# Fitting a minibinder to a mixed polar and nonpolar surface

The site on this target, a pyridoxamine 5'-phosphate oxidase N-terminal domain-containing protein, posed a problem of mixed chemistry. Aliphatic and aromatic side chains on its strands lay among charged and polar groups, so a binder had to cover nonpolar surface while replacing the hydrogen bonds that its neighbors made with water.

Target sequence: MIKLTEEMRDLVSNSRFSGNPCVIATSDTSGTPNCAYIGTMLATDDHTFIYRDRSGHMPSGNIEENLKVVMLFRHAQRQIGWKFRCTSYVHRQGPVYEDGIKRLTDADLITDPEIESAIVVLDVHQVLTLFGEVLQEREPPIGW

Starting design, a helical minibinder of 75 residues: QSYLYRLMDEEEFAEQVRILAALYERYQDQGKERQAQETLELAHEMLQAAAEKGYNIPVKSPRLSEALTEYVREN

Predicted complex (target, then binder):
């Protein structure tokens, strides 16, 4: 079962403001990896994150070919963090997009809601320690 | 109730199911049976969520449609 703790949701949602940006790791169907810093990560409930992918940034291209991603967060000062294995879903218009833009704007994570972009929804399947121990897993599991 | 499923309308369900169908066929073509099975299970979950909202989402991939029919029989 996935249930993000209040601490996980708070630290990740404030990651930009603490200077501890999240990292998204993606790959294409061939397994070619990519990483990017994400400054707009926000928890939307106890098993979901969203972020904005702007035109010209890399992660959304890979997730259309391989929906599995890892989100990495570490708070350097508090020496705490997690890895999140997620499936990802890209929205460039419609109710999910509009809600995501509103949430990120209301949280002061974006200031330019009119820019052409995508909202990426991360559905959490595993929560891991920074060293790879599984703390939580969604039922039924998928392979990782 | 998942954030994603709560917010998606009928057109969004159809689009995401189409993406999952394309991914399923790609994994099959590559011989990646485990990844294809995982994609099938995700598609089933999404179609169930759509049905609970009263949406009738067409599965236009014959391969995915046939696999989903068998998956439902076995589960």
């Amino acid at each position: 079962m996935i249930k993000l703790t209040e601490e996980m949701r708070d630290l990740v949602s404030n990651s930009r403001f603490s200077g501890n940006p999240c990292v998204i790791a993606t790959s294409d169907t061939s397994g070619t990896p990519n990483c990017a810093y994400i400054g707009t990560m926000l928890a939307t409930d106890d098993h979901t994150f969203i972020y904005r992918d702007r035109s010209g940034h890399m992660p959304s291209g890979n997730i259309e070919e391989n929906l599995k991603v890892v989100m990495l967060f570490r708070h350097a000062q508090r020496q705490i963090g997690w890895k999140f294995r997620c499936t990802s879903y890209v929205h460039r218009q419609g109710p999910v997009y509009e809600d995501g833009i509103k949430r990120l704007t209301d949280a002061d994570l974006i200031t330019d809601p009119e820019i052409e972009s995508a909202i990426v929804v991360l559905d959490v399947h595993q929560v891991l320690t920074l060293f790879g121990e599984v703390l939580q897993e969604r039922e039924p599991p998928i392979g990782w | 109730q998942s954030y994603l499923y709560r917010l998606m309308d009928e057109e969004e369900f159809a689009e995401q199911v189409r993406i999952l169908a394309a991914l399923y066929e790609r994994y099959q073509d590559q011989g990646k049976e485990r990844q294809a099975q995982e994609t099938l299970e995700l598609a089933h979950e999404m179609l169930q969520a759509a049905a609970e909202k009263g949406y009738n989402i067409p599965v236009k991939s014959p391969r995915l449609s046939e696999a989903l029919t068998e998956y439902v029989r076995e589960n």

All structures and effects on binding described here were computed, and are at best plausible predictions rather than measurements. Each variant was made from the current lead, initially the starting design, and compared with it.

## 1. Glu45 to Gly

Glu45, in the binder's third helix, formed a salt bridge with target Arg138. Replacing it with glycine was computed to be neutral, and the substitution was not kept. The binder shifted, and Gly45 had no stable partner. The salt bridge probably contributed little, as is common for ion pairs that compete with water.

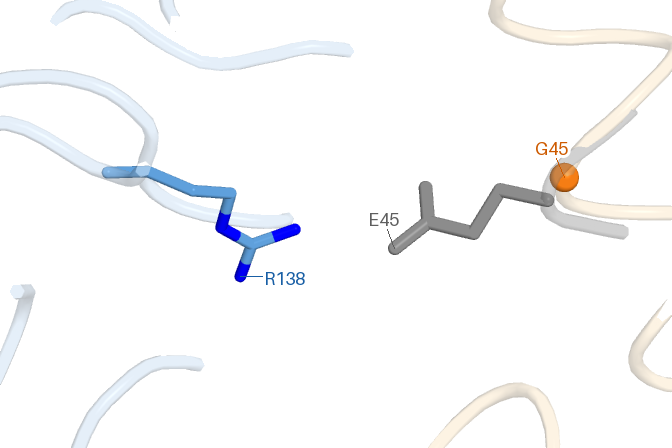
Binder Glu45 to Gly beside target Arg138, with the old side chain in gray, the new residue in orange and target residues in blue. In every panel, a dashed line is a polar contact in that particular model; the text counts only contacts that most of the models share.

## 2. Tyr3 to Phe

Tyr3, in the binder's first helix, nestled against target Thr44, Thr48, Ile50, Asp99, Arg103 and Val121. It hydrogen-bonded to target Asp99 and, through its backbone, to Asp45. The phenylalanine variant was expected to be a weaker binder and was dropped. It could not be placed reliably on the target. Since phenylalanine lacks only the hydroxyl, the bond to Asp99 probably helped seat the ring.

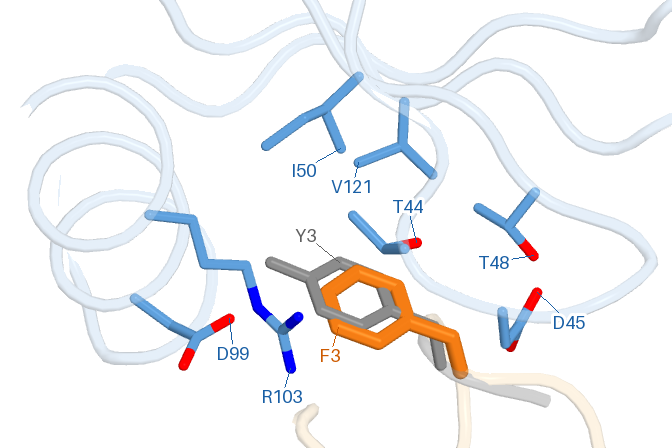
Binder Tyr3 to Phe among target Thr44, Thr48, Ile50, Asp99, Arg103 and Val121.

## 3. Tyr3 to His and Glu38 to Ile

Histidine replaced binder Tyr3 in its pocket, while isoleucine replaced third-helix Glu38, which paired with target Lys68, touched Ile142 and bonded to the Gly143 backbone. The combination was computed to be strongly unfavorable and was discarded. No dependable binding geometry emerged. A smaller ring and a lost charge may have loosened separate parts of the interface, though their effects could not be told apart.

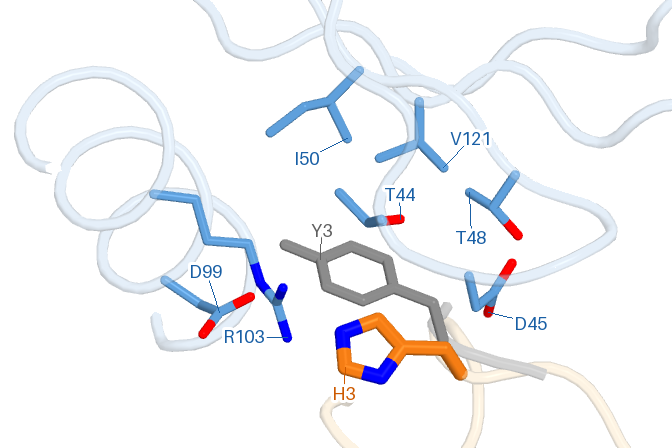
Binder Tyr3 to His among target Thr44, Thr48, Ile50, Asp99, Arg103 and Val121.

## 4. Met8 to Phe

Met8, in the loop after the binder's first helix, rested against target His91. With phenylalanine there, the design was expected to be a weaker binder, so methionine stayed. The variant's placement was uncertain, but a rigid ring may have fitted poorly where a flexible chain could adapt.

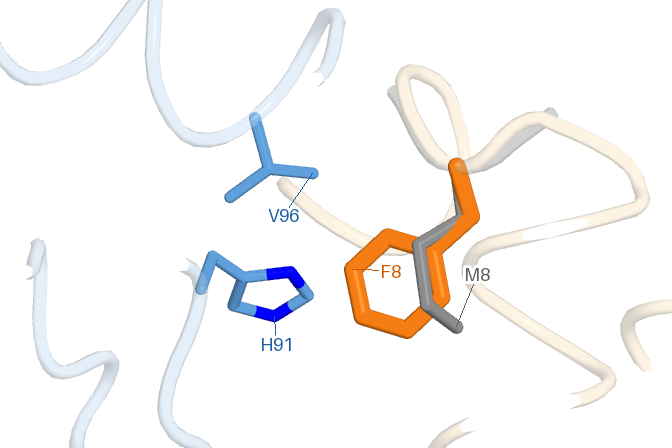
Binder Met8 to Phe near target His91 and Val96.

## 5. Ser2 to Asn

Ser2, near the binder's amino terminus, only grazed target Asp45 and His47. Asparagine left predicted binding about the same and was not adopted. In a shifted complex, Asn2 leaned on target His47 and binder Gln30 hydrogen-bonded to target Thr29. These additions apparently offered little net benefit.

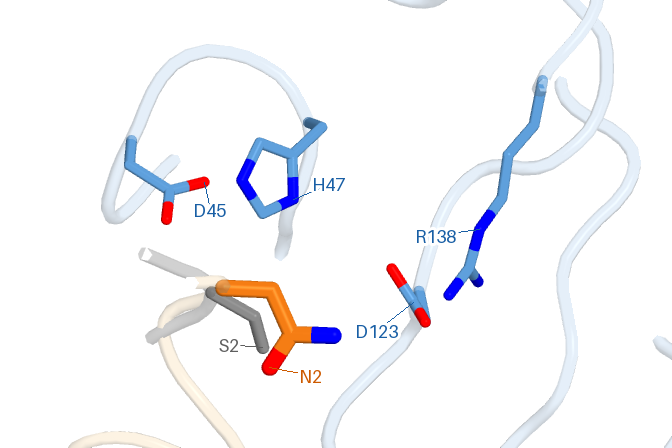
Binder Ser2 to Asn with target Asp45, His47, Asp123 and Arg138.

## 6. Tyr27 to Pro

Tyr27, in the binder's second helix, made glancing contact with target Asn66. Proline was computed to be neither favorable nor unfavorable, and the current lead stood. Pro27 had no lasting contact, and a shift brought binder Glu45 near the like-charged target Asp123. Proline usually disrupts helices, and the contacts did not explain why it was tolerated.

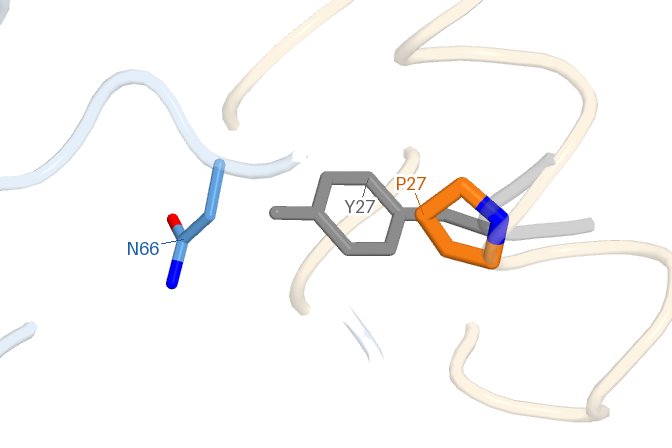
Binder Tyr27 to Pro near target Asn66.

## 7. Glu12 to Trp and Gln30 to Lys

Both positions lay in the binder's second helix. Glu12 touched target Pro95 and Val96 and hydrogen-bonded to His91 and the Val96 backbone, whereas Gln30 just reached target Thr29. This variant was expected to be a much weaker binder and was set aside. Its position on the target was unresolved. Tryptophan may have been too bulky for that polar niche, but a contribution from lysine could not be excluded.

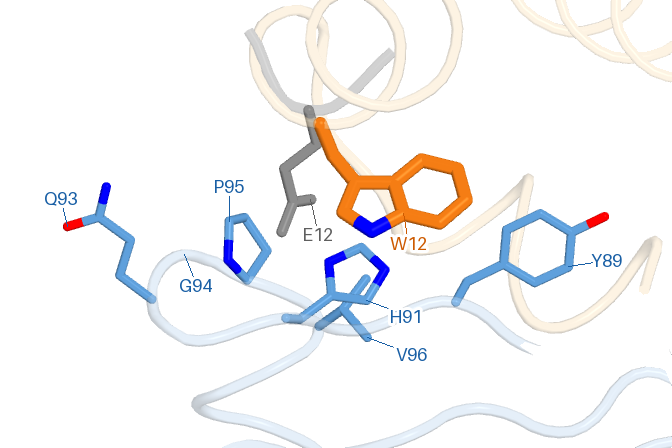
Binder Glu12 to Trp, with the variant laid onto the earlier design's pose, near target Tyr89, His91, Pro95 and Val96.

## 8. Ile19 to Asn

Ile19, in the binder's second helix, had no persistent contact with the target. Asparagine there was computed to be strongly favorable, and this variant became the current lead.

Asn19 had no regular partner either, but the binder settled differently. Its Gln16 gained a hydrogen bond to target His91, while its Tyr27 touched target Thr29 and its Gln30 bonded to that same threonine. The benefit was presumably indirect, perhaps through altered helix packing, since the residue's own contacts did not explain it.

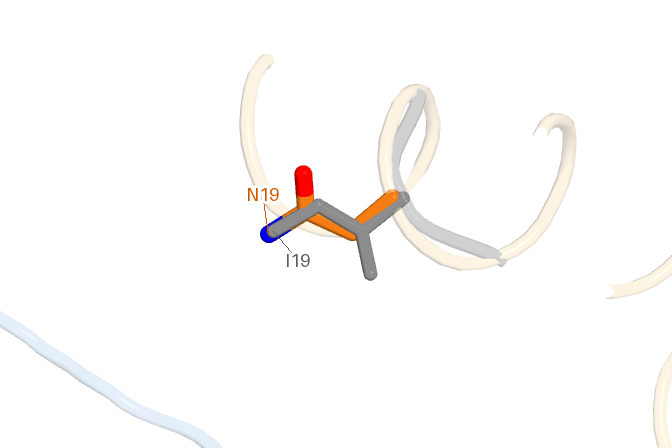
Binder Ile19 to Asn, with no target residue close enough to be drawn.

## 9. Met8 to Gln and Arg26 to Val

In the current lead, binder Met8 lay against target His91, and second-helix Arg26 touched target Glu65 and bonded to the Glu64 backbone. Substituting both was computed to be highly unfavorable, and neither change was kept. The binder took a different orientation, with neither new residue holding on to the target. Added polarity at position 8, lost reach at position 26, or both could have been responsible.

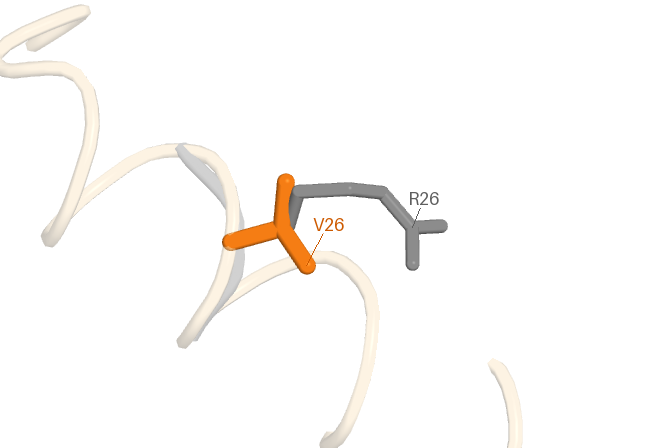
Binder Arg26 to Val, with the old binder laid onto the new pose and no target residue close enough to be drawn.

## 10. Gln16 to His

Gln16, in the binder's second helix, lay against target Tyr89 and His91 and hydrogen-bonded to His91 and the Val90 backbone. The histidine variant was expected to be a much stronger binder and became the current lead, retaining Asn19.

His16 kept the packing and the bond to target His91 but lost the backbone bond. Elsewhere, binder Leu42 reached target Ile142, while some contacts lapsed, including that of binder Leu23 with target Leu67. A flat, polar ring probably suited its aromatic neighbors better than a flexible amide, suggesting that fit can outweigh an extra hydrogen bond.

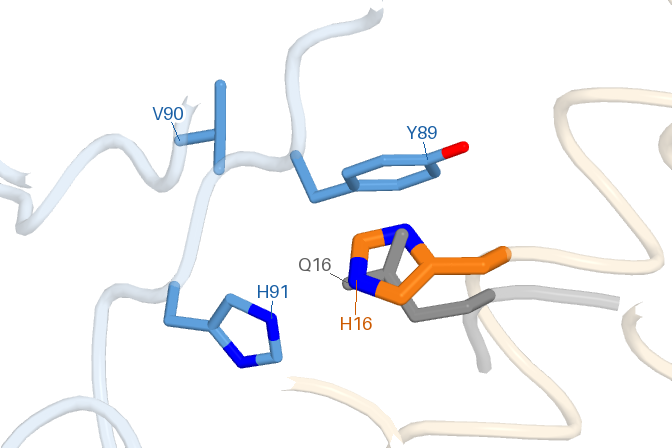
Binder Gln16 to His beside target Tyr89, Val90 and His91.

## 11. Glu38 to Gln

Binder Glu38 now formed a salt bridge with target Lys68 and touched Gly143. Its uncharged counterpart was expected to bind about equally well and was not retained. Gln38 hydrogen-bonded to target Lys68 and the Gly143 backbone, which binder Arg34 also engaged. These bonds plausibly compensated for the missing charge.

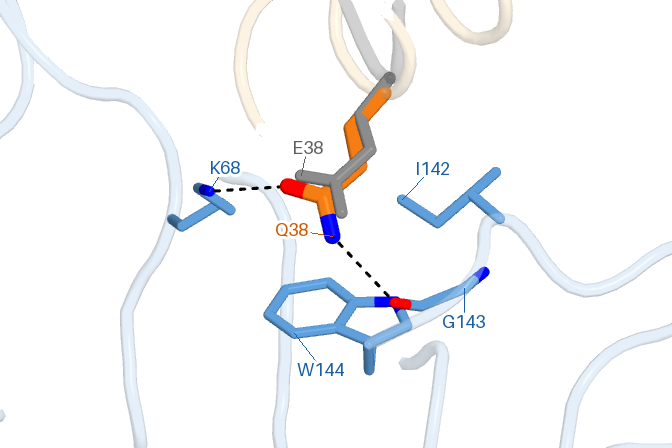
Binder Glu38 to Gln near target Lys68, Ile142, Gly143 and Trp144.

## 12. Tyr3 to Phe and His16 to Gln

Binder Tyr3 still occupied its pocket beside target Asp99, and binder His16 met target Tyr89 and His91. Changing both gave what was expected to be a far weaker binder, so the current lead stood.

Phe3 kept contact with target Thr44, Thr48 and Val121 but lost Ile50, Asp99, Arg103 and the bond to Asp45. Gln16 again bonded to the target's Val90 backbone. Given the single substitutions in variants 2 and 10, both changes probably contributed.

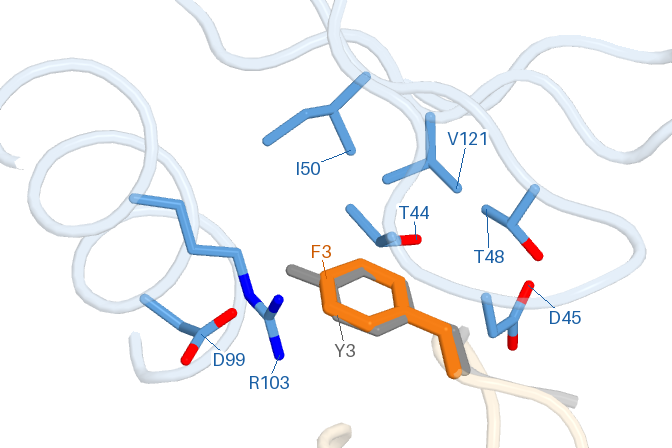
Binder Tyr3 to Phe among target Thr44, Asp45, Thr48, Ile50, Asp99, Arg103 and Val121.

## 13. Leu4 to Tyr

Leu4, in the binder's first helix, covered target Tyr89 and Val121. Tyrosine was computed to be unfavorable and was rejected. Tyr4 left target Tyr89, touched Thr44, Thr48, Val96 and Val121, and hydrogen-bonded to Thr44. Meanwhile, binder Tyr3 lost its hold on target Thr44 and Asp45. The larger ring seemed to gain contacts at its neighbor's expense.

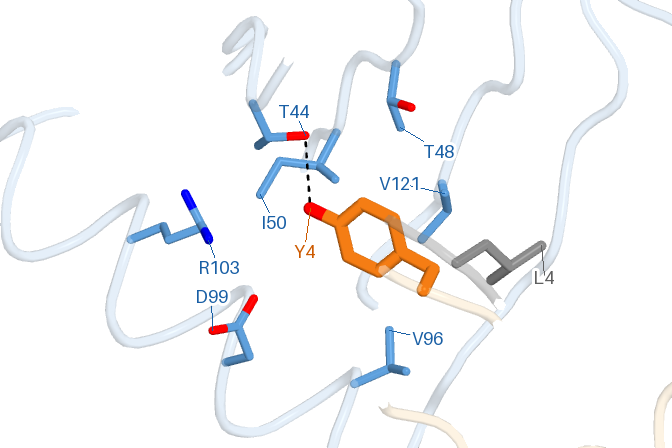
Binder Leu4 to Tyr near target Thr44, Thr48, Val96 and Val121.

## 14. Tyr3 to Leu and Leu23 to Tyr

Leucine replaced the pocket-filling binder Tyr3, and tyrosine replaced second-helix Leu23, which skimmed target Thr29, Glu65, Asn66 and Leu67. The pair was computed to be very unfavorable and was abandoned. No trustworthy arrangement of the complex resulted. Losing both ring and hydroxyl at position 3 was a likely cause, although added bulk at position 23 was never tested alone.

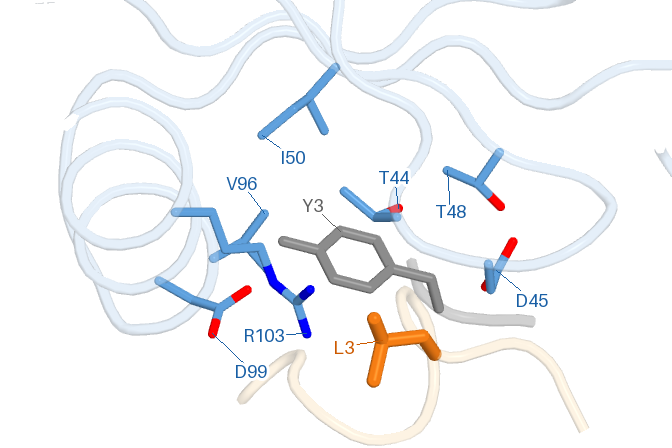
Binder Tyr3 to Leu among target Thr44, Thr48, Ile50, Val96, Asp99 and Arg103.

## 15. Glu38 to Asp and Glu41 to Ile

On the binder's third helix, Glu38 paired with target Lys68 and touched Gly143, while Glu41 brushed target Pro141 and Ile142. The double variant was expected to be a stronger binder, and both substitutions entered the current lead.

Asp38 preserved the salt bridge, pressed against target Lys68 and Ile142, and bonded to the Gly143 backbone. Ile41 also settled on target Ile142. A shorter acid and a nonpolar neighbor may have fitted this target loop more closely, but neither could be credited alone.

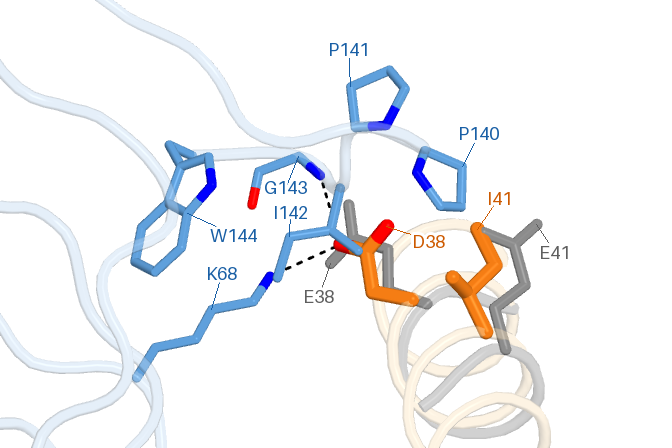
Binder Glu38 to Asp and Glu41 to Ile near target Lys68, Pro141, Ile142 and Gly143.

## 16. Glu12 to Asp

Binder Glu12 hydrogen-bonded to target His91 and lay against both His91 and Pro95. Shortening it was computed to make little difference, so glutamate remained. Asp12 retained only the packing against target His91, suggesting that the hydrogen bond was dispensable in this design.

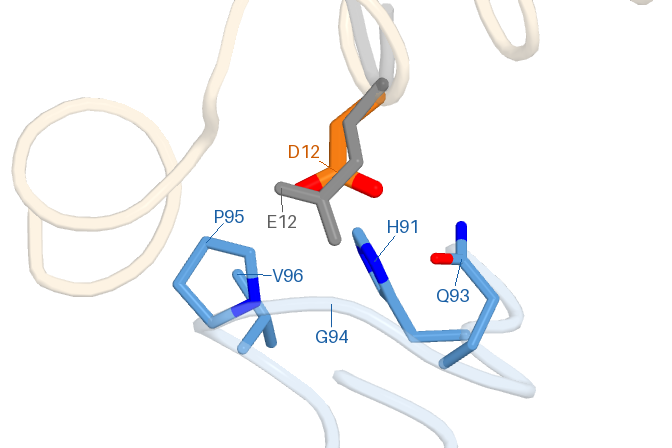
Binder Glu12 to Asp near target His91, Gln93, Gly94, Pro95 and Val96.

## 17. Asp9 to Ser

Asp9, in the loop between the binder's first two helices, rested on target Pro95. The serine variant was expected to bind much as before and was not taken forward. Ser9 touched the same proline, so this contact apparently needed no charge.

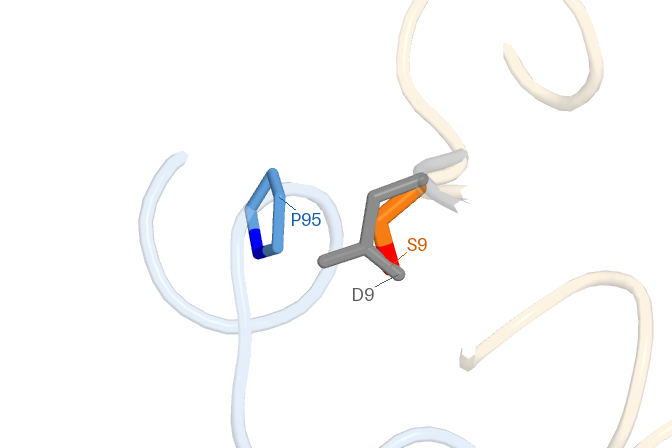
Binder Asp9 to Ser beside target Pro95.

## 18. Leu23 to Ile

Binder Leu23 lay just within reach of target Thr29, Glu65 and Leu67. Exchanging it for its isomer was computed to be neutral, and leucine stayed. Ile23 made firmer contact with target Glu65, but a hydrocarbon probably gained little beside a charged residue.

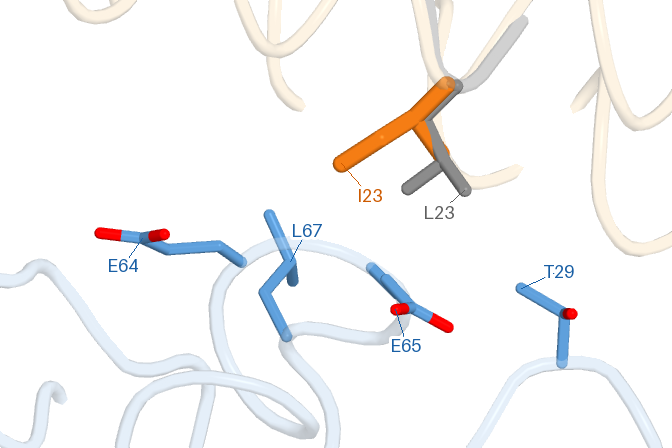
Binder Leu23 to Ile near target Thr29, Glu64, Glu65 and Leu67.

## 19. Leu4 to Met and Leu23 to Ile

Binder Leu4 sat on target Tyr89 and Val121, while binder Leu23 lightly met target Thr29, Glu65 and Leu67. Replacing both left expected binding essentially unchanged, and the current lead was retained.

Met4 kept leucine's partners and added target Val96, whereas Ile23 stayed marginal. Binder Arg6 gained a salt bridge with target Asp45, and binder Glu12 lost its packing on target His91. Flexible methionine apparently fitted without disturbing binder Tyr3.

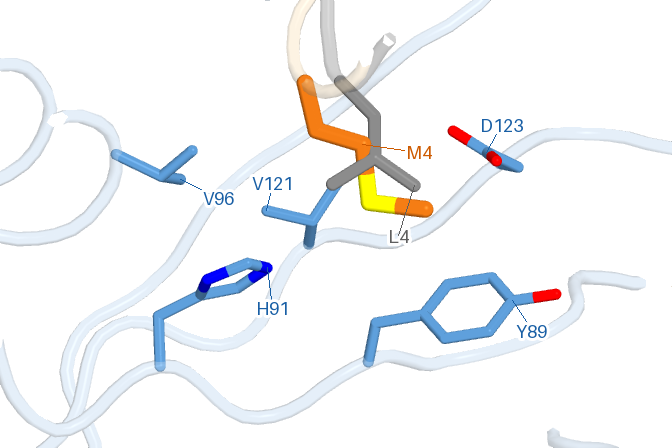
Binder Leu4 to Met near target Tyr89, His91, Val96 and Val121.

## The resulting design

The best design overall was variant 15, which carried Gln16 to His, Ile19 to Asn, Glu38 to Asp and Glu41 to Ile. It was expected to be a much stronger binder than the starting design, and its interface was predicted with confidence.

Final sequence: QSYLYRLMDEEEFAEHVRNLAALYERYQDQGKERQAQDTLILAHEMLQAAAEKGYNIPVKSPRLSEALTEYVREN

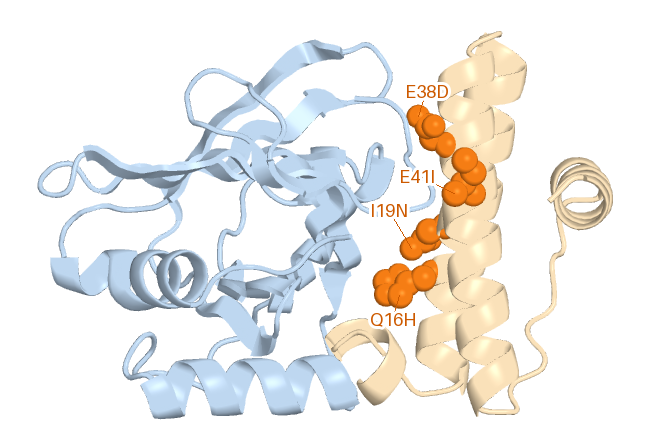
The whole final complex, with the target in pale blue, the binder in pale orange and side chains that differ from the start as orange spheres.

## What this target wants from a binder

The predictions favored tyrosine at binder position 3, with its ring against target Thr44, Thr48, Ile50 and Val121 and its hydroxyl available to Asp99. Beside it, they favored a nonaromatic, nonpolar side chain at position 4, such as leucine or methionine. Target Tyr89 and His91 were best served by histidine at binder position 16, with methionine retained at position 8. Asparagine was strongly preferred to isoleucine at binder position 19, apparently for indirect reasons.

Near target Lys68 and Ile142, the favored combination was a short acid at binder position 38 and isoleucine at 41. Binder positions 2, 9, 27 and 45 tolerated the substitutions tried, and positions 12 and 23 accepted conservative ones.

The predictions argued against replacing binder Tyr3 or putting aromatic rings at positions 4 and 8. Tryptophan at position 12 also looked risky, as did glutamine at 8, valine at 26 and isoleucine at 38, although each appeared only alongside another substitution.